Q: The site on general transcription and DNA repair factor IIH subunit TFB5, from Heterotrichida, combines an exposed strand edge, hydrophobic side chains and a helix bearing both kinds of charge. How does a nanobody cover the greasy parts without leaving polar groups buried and unpaired?

A: In principle, it needs backbone partners for the strand, nonpolar side chains that fit, and complementary charges. Every structure and verdict here comes from a computed assessment of the interface, not from measured affinity.

Q: This is the target: MVKKSEGIFICCDEPIKQYLRYLDQNHKFIIRDLGEGQLFIRQDAIKSVKEWVEEYLDQQTFRKPESANNFTN

And this is the starting nanobody: QVQLVQSGGGLVQAGGSLRLSCAASVRISSFHPMGWYRQAPGKQRELVADIFSGGSILYADSGKGRFTISRDNAKNTVYLQMNRLKPEDTAVYYCHARERGRGGEPAWGQGTQVTVSS

Backbone model:
Amino acid sequence: MVKKSEGIFICCDEPIKQYLRYLDQNHKFIIRDLGEGQLFIRQDAIKSVKEWVEEYLDQQTFRKPESANNFTN
Amino acid sequence: QVQLVQSGGGLVQAGGSLRLSCAASVRISSFHPMGWYRQAPGKQRELVADIFSGGSILYADSGKGRFTISRDNAKNTVYLQMNRLKPEDTAVYYCHARERGRGGEPAWGQGTQVTVSS
């Protein structure tokens, strides 16, 4: 039986890409590294990758203490 | 209690374009991701595109280079621009969004039929 590769293209910031490349060492989900914030991953890894990216962004979207007010400038 | 209201869709000839919209009842900055799945008759629902709060994007291979996801935070709306449509893109398209911090409980829109005739 011949199957064509199916997958998902990820376009992301370099820190997220490096995080995913780190995870790939154990989970083996990257089919091709496309350079410049882009990856092509296995379709069966979609759920895991979405959860990992969500978790990463939850930590980044935690509001940092910030004394500077940027609302006006 | 998030409500997602979809618009767009319809019947189009192969090679044509459609733009789908999905408006949320709350600020979309609290979601990651927001995006679209689709389901053709007799097939399972599959990812089309997702956009995360930080701007990261996932695209299914089947629409790569033809579909573009974007969002307008001021209008609480996410858009899917579909170009060079093919008959195999015929499906019901569902908007979805997942609230941050609400573990695996996505909201879904009502569904929009897209039919591409040859």
């Amino acid at each position: 039986m011949v199957k064509k590769s199916e997958g998902i293209f990820i376009c992301c910031d370099e820190p997220i890409k490096q995080y995913l490349r780190y995870l790939d060492q154990n989970h083996k989900f990257i089919i091709r590294d496309l350079g410049e914030g882009q990856l092509f991953i296995r379709q069966d890894a979609i759920k895991s990758v979405k959860e990992w990216v969500e978790e990463y962004l939850d930590q980044q979207t935690f509001r940092k203490p910030e004394s500077a007010n940027n609302f006006t400038n | 209690q998030v409500q997602l209201v979809q618009s767009g869709g319809g019947l189009v000839q192969a090679g044509g374009s459609l733009r789908l919209s999905c408006a949320a009842s709350v600020r979309i900055s609290s979601f990651h991701p927001m995006g679209w799945y689709r389901q053709a008759p007799g097939k399972q629902r599959e990812l089309v595109a997702d956009i995360f709060s930080g701007g990261s994007i996932l695209y299914a291979d089947s629409g790569k280079g033809r579909f573009t996801i974007s969002r307008d935070n001021a209008k609480n709306t996410v858009y899917l621009q579909m170009n060079r449509l093919k008959p195999e893109d015929t499906a019901v398209y569902y908007c979805h969004a997942r609230e941050r911090g609400r573990g695996g409980e996505p909201a879904w829109g009502q569904g929009t039929q897209v039919t591409v005739s040859s």

With each chain numbered sequentially, rather than by an antibody scheme, how do they meet?

A: The binder's I57, Y59 and D61 form backbone hydrogen bonds with the target's C11, F9 and G7. Binder F52 and L58 cover hydrophobic surface, while binder D50 and R98 form salt bridges with target K50 and E54. This design is the reference until a trial improves on it.

Q: What does F52K/L58V do in CDR2?

A: It makes a poorer predicted binder. In the reference, F52 lies against the target helix at K50, V53, E54 and L57, and L58 touches target I8, I10 and K50. The variant cannot be placed reliably. Lost hydrophobic coverage and a positive charge near target K50 are plausible causes, but the mutations cannot be judged separately.

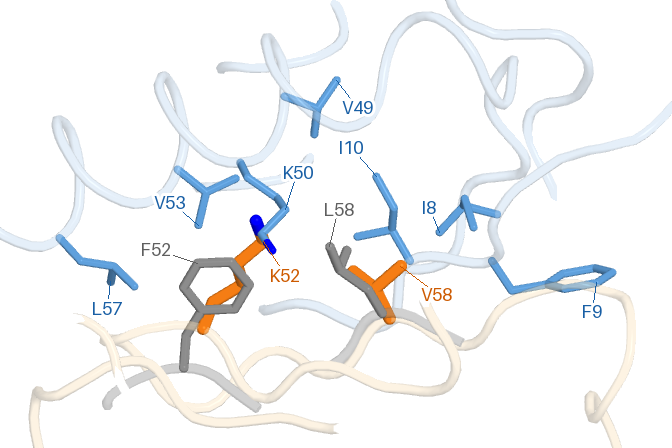
F52K/L58V is overlaid on the reference pose near target I8, I10, K50, V53 and L57, with old side chains gray, new ones orange and target residues blue. Throughout, dashed lines are the polar contacts of just the one model drawn; the description keeps to bonds found in a majority of the models.

Q: What about H32L/R98L, in CDR1 and CDR3?

A: This pair also gives a poorer predicted binder. H32 rests on target E54 and L57 and hydrogen-bonds to D58, while R98 pairs with target E54. No dependable pose emerges for the variant. Leucine can make neither polar interaction, which may matter against this acidic stretch of helix.

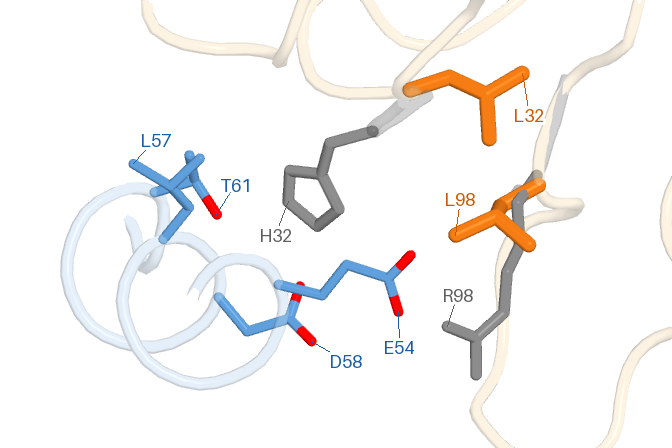
H32L/R98L is superimposed on the reference pose beside target E54, L57, D58 and T61.

Q: How does G54M fare in CDR2?

A: The result is a poorer predicted binder. G54 only grazes target D13 and L57, and the variant's placement is uncertain. Methionine might crowd the interface, or the loop might need glycine's backbone freedom; the contacts do not settle it.

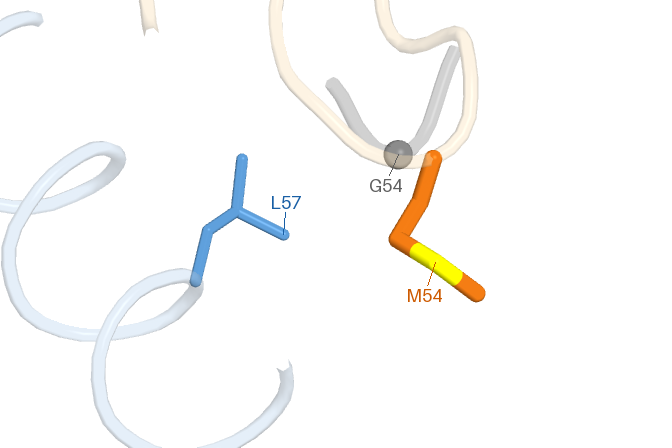
G54M is shown on the reference pose near target L57.

Q: And L58T on its own?

A: That variant is a poorer predicted binder. Leucine bridges target I8 and I10 on the strand and K50 on the helix. There is no trustworthy pose with threonine, but this shorter, more polar side chain probably fills the space less well.

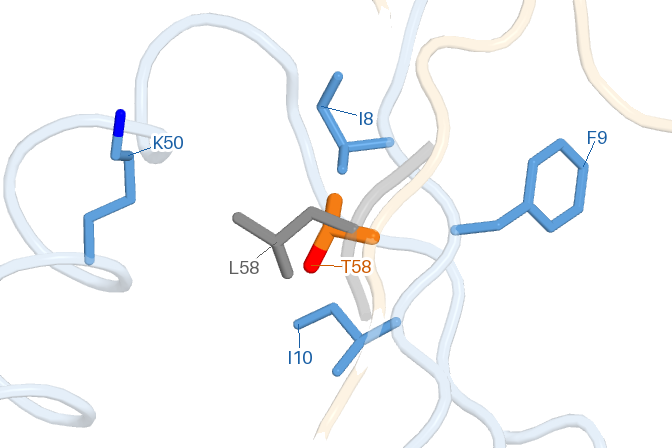
L58T is overlaid on the reference pose with target I8, F9, I10 and K50.

Q: What happens with S56G, also in CDR2?

A: It yields a poorer predicted binder, so the starting design remains the reference. S56 sits against target C12, and the variant has no reliable arrangement to compare. Removing the side chain may sacrifice that contact and loosen the loop.

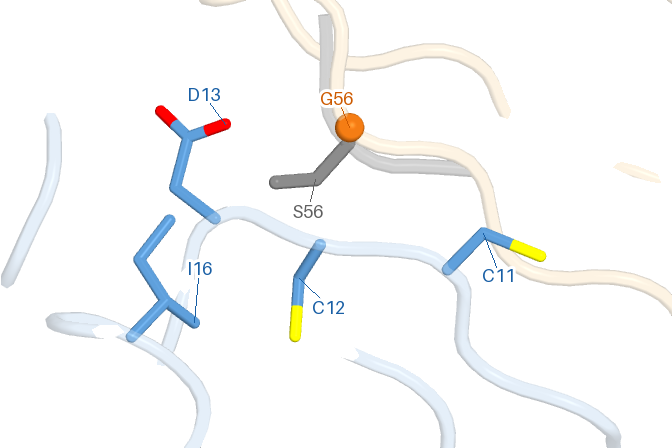
S56G is placed on the reference pose beside target C11, C12, D13 and I16.

Q: What comes of Y59L/P106R, in CDR2 and CDR3?

A: A far better predicted binder, which becomes the reference. Binder position 59 keeps its backbone hydrogen bond to target F9, and neither proline nor arginine at 106 holds a steady target contact in this comparison. The contacts therefore do not explain the large gain, and neither mutation can take the credit alone.

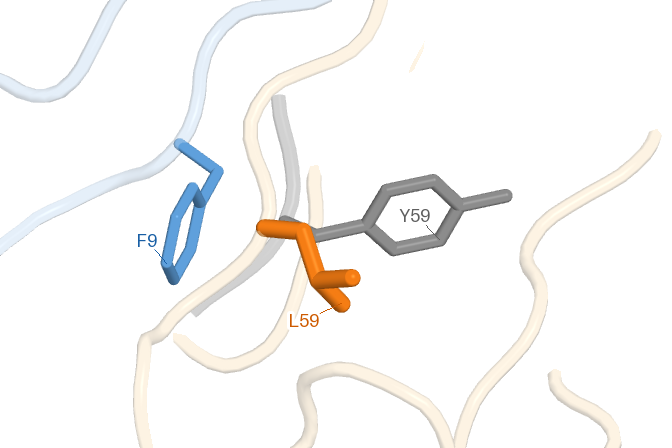
Y59L is shown beside target F9.

Q: With those carried forward, what does S56L do?

A: It produces a better predicted binder and is kept. Where serine touches only target C12, leucine reaches I10, C12, I16 and V53. The likely benefit is that a larger nonpolar side chain covers the hydrophobic patch between the target's strand and helices.

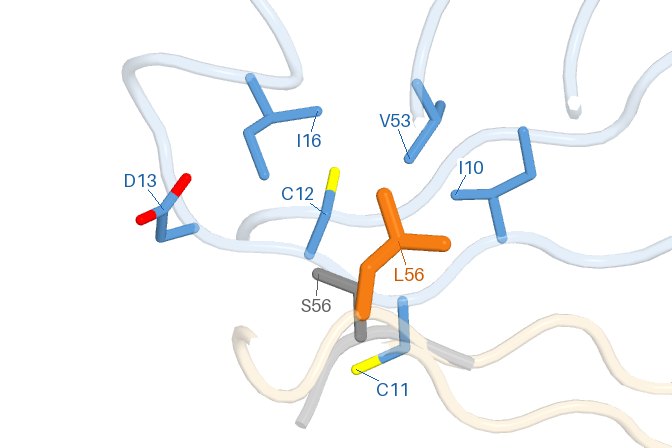
S56L is shown among target I10, C11, C12, D13, I16 and V53.

Q: How about F52Y/G101A, in CDR2 and CDR3?

A: This is a better predicted binder, and both mutations join the reference. Beforehand, F52 contacts target K50, V53 and L57; tyrosine lies against E54 and L57 and hydrogen-bonds to E54. G101 brushes target D58, whereas alanine has no lasting contact.

Elsewhere, binder R98 gains packing against target E54 and a salt bridge with D58, and binder L47 reaches target I8. Binder H32 loses its contacts with target E54 and D58, and L56 loses target I10. A ring with a hydroxyl plausibly suits this partly greasy, partly acidic helix, though the trial does not isolate it.

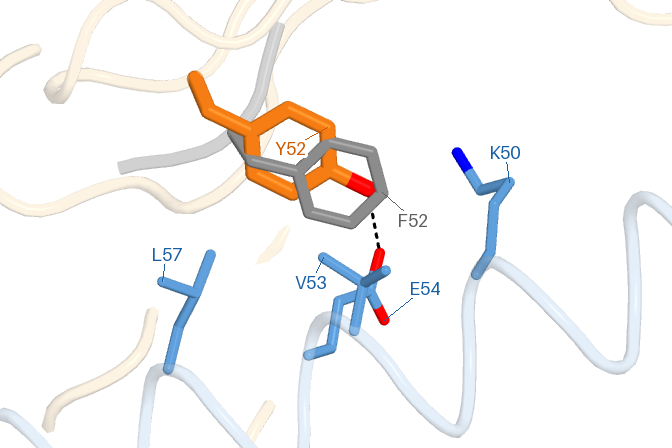
F52Y is shown against target K50, V53, E54 and L57.

Q: What is the effect of P33N/R102Y, in CDR1 and CDR3?

A: The design becomes a poorer predicted binder. P33 only skims target K50 and E54, while asparagine hydrogen-bonds to E54. Binder H32 regains its hydrogen bond to target D58, Y52 touches target V53, and position 102 has no steady contact either way. These additions do not explain the decline; losing proline's rigidity is one possible cost.

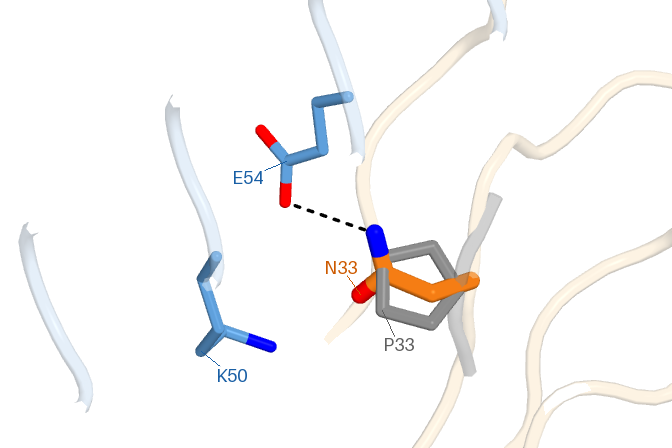
P33N is shown near target K50 and E54.

Q: And if R102Y comes with another CDR3 mutation, as E99L/R102Y?

A: Predicted binding is about the same, so the reference stays. Neither position engages the target consistently, before or after, although binder P33 gains contact with target E54 and R100 hydrogen-bonds to target T61. This hints that P33N is the liability in the previous trial, but R102Y is not isolated in either.

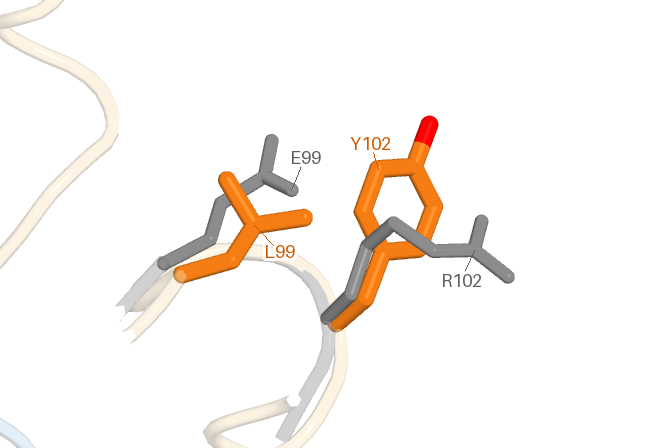
E99L/R102Y is shown with no target residue close enough to draw.

Q: What does L56N do?

A: It makes a far poorer predicted binder. In the current reference, L56 rests on target C12. Asparagine instead hydrogen-bonds to target D13 and touches D13, I16 and L57, and the pose shifts. Binder H32 gains hydrogen bonds to the target backbone at E54 and D58, but the bonds from binder I57 to target C11 and binder Y52 to target E54 disappear, as does L47's contact with target I8. A polar group finding a new partner may draw the loop away from its strand pairing.

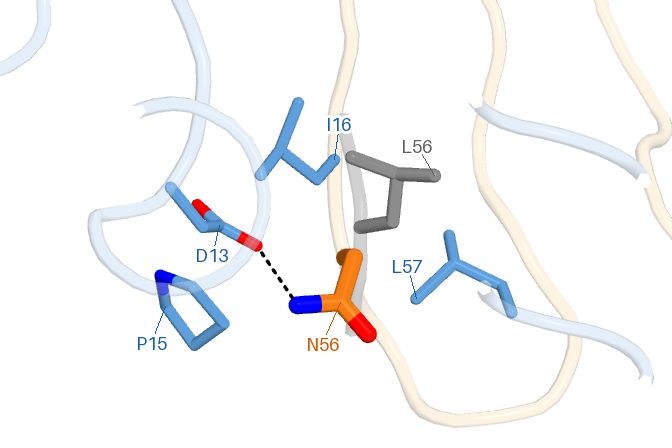
L56N is shown with the old binder overlaid on the new pose, near target D13, P15, I16 and L57.

Q: How does Y52I compare with the reference?

A: It is a poorer predicted binder. Isoleucine touches target K50, giving up tyrosine's hydrogen bond to E54 and its packing on E54 and L57. Binder L56 and L58 gain hydrophobic contacts, but R98 loses its packing on target E54 and its salt bridge to D58. A salt bridge that binder R106 makes to target E54 in this reference also goes. Tyrosine may thus help hold the acidic helix within reach of the arginines.

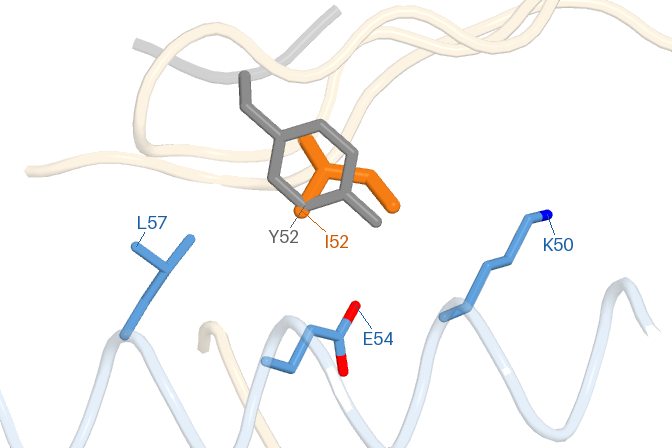
Y52I is shown beside target K50, E54 and L57.

Q: What about I57Q, in the stretch of CDR2 that pairs with the target strand?

A: Predicted binding is essentially unchanged, and the mutation is not kept. Glutamine makes the same backbone hydrogen bond to target C11 as isoleucine. Because the interaction uses the main chain, side-chain identity probably matters less here.

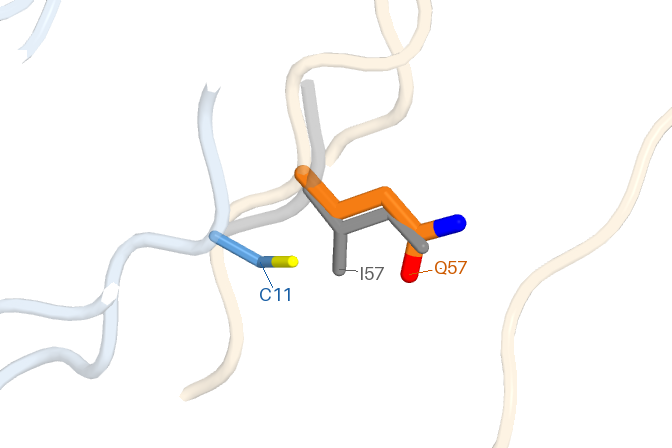
I57Q is shown next to target C11.

Q: What happens with L58W?

A: Tryptophan gives a poorer predicted binder. Leucine contacts target I10 and K50, and the larger ring adds I8, I41, I46 and V49. Binder K64 also gains a hydrogen bond to target Q38. However, binder D61 loses its backbone bond to target G7, L47 loses target I46, and R98 no longer packs against target E54. The extra bulk seems to win local contacts at the expense of the surrounding fit.

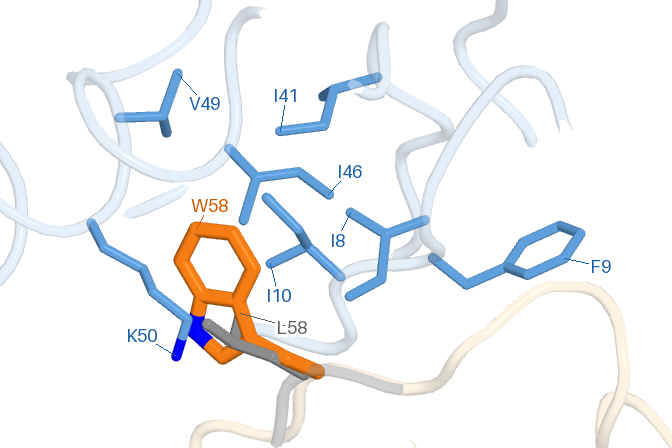
L58W is shown among target I8, F9, I10, I41, I46, V49 and K50.

Q: And L58Y?

A: A far poorer predicted binder results. Leucine's contacts with target I10 and K50 have no counterpart to inspect, because the variant cannot be positioned with confidence. A rigid ring with a polar tip may fit this largely nonpolar space badly. Together with the other replacements, it suggests that both leucine's shape and its hydrophobicity matter.

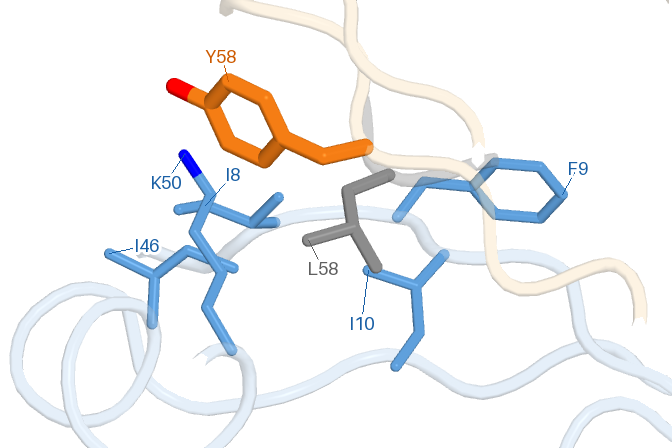
L58Y is overlaid on the reference pose near target I8, F9, I10, I46 and K50.

Q: How does P33I/L59D fare, in CDR1 and CDR2?

A: The pair makes a far poorer predicted binder. I33 rests on target E54, which proline only grazes. D59 keeps the backbone bond to target F9 and also lies against that residue, while binder L56 gains target V53. But binder D61 loses its bond to target G7 and its packing on F9, and L47 loses target I8. A carboxylate beside the phenyl ring may disturb this end of the strand pairing, although P33I could contribute too.

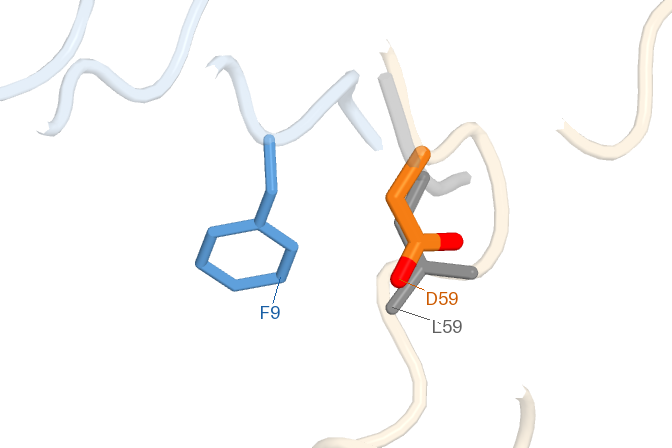
L59D is shown beside target F9.

Q: Which design comes out best overall?

A: The one carrying F52Y/S56L/Y59L/G101A/P106R. It is a far better predicted binder than the start, with a confidently modelled interface.

Its sequence is: QVQLVQSGGGLVQAGGSLRLSCAASVRISSFHPMGWYRQAPGKQRELVADIYSGGLILLADSGKGRFTISRDNAKNTVYLQMNRLKPEDTAVYYCHARERARGGERAWGQGTQVTVSS

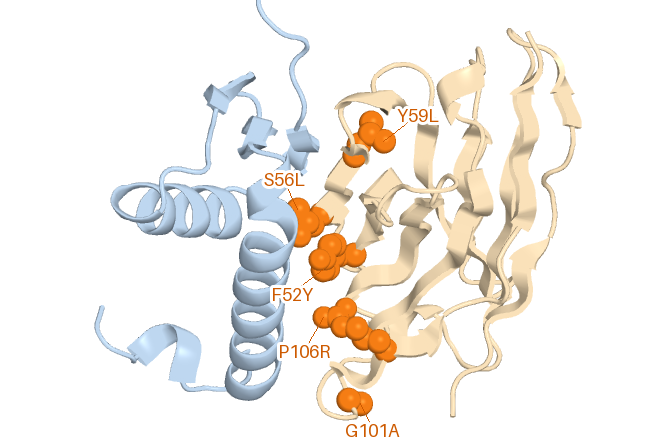
The whole final complex is shown with the target pale blue, the binder pale orange and the side chains that differ from the start as orange spheres.

Q: So what does this target want from a binder?

A: The predictions favor intact backbone pairing from binder positions 57, 59 and 61 to target C11, F9 and G7. Position 57 accepts isoleucine or glutamine, while the support for leucine at 59 comes jointly with P106R. Beside that pairing, they favor medium-sized hydrophobic side chains: L56 against target C12, L58 against target I10 and K50, and framework L47 against target I8 and I46.

Along the charged helix, the favored design offers D50 to target K50, an aromatic hydrogen-bond donor at 52 to target E54, and arginines at 98 and 106 to the acidic patch of E54 and D58.

The predictions disfavor glycine or asparagine at 56, smaller or aromatic replacements at 58, methionine at 54 and isoleucine at 52. Paired mutations also caution against lysine at 52, aspartate at 59, replacing P33, or making H32 and R98 nonpolar. Extra contacts alone are a poor guide, especially when they come at the cost of the strand pairing.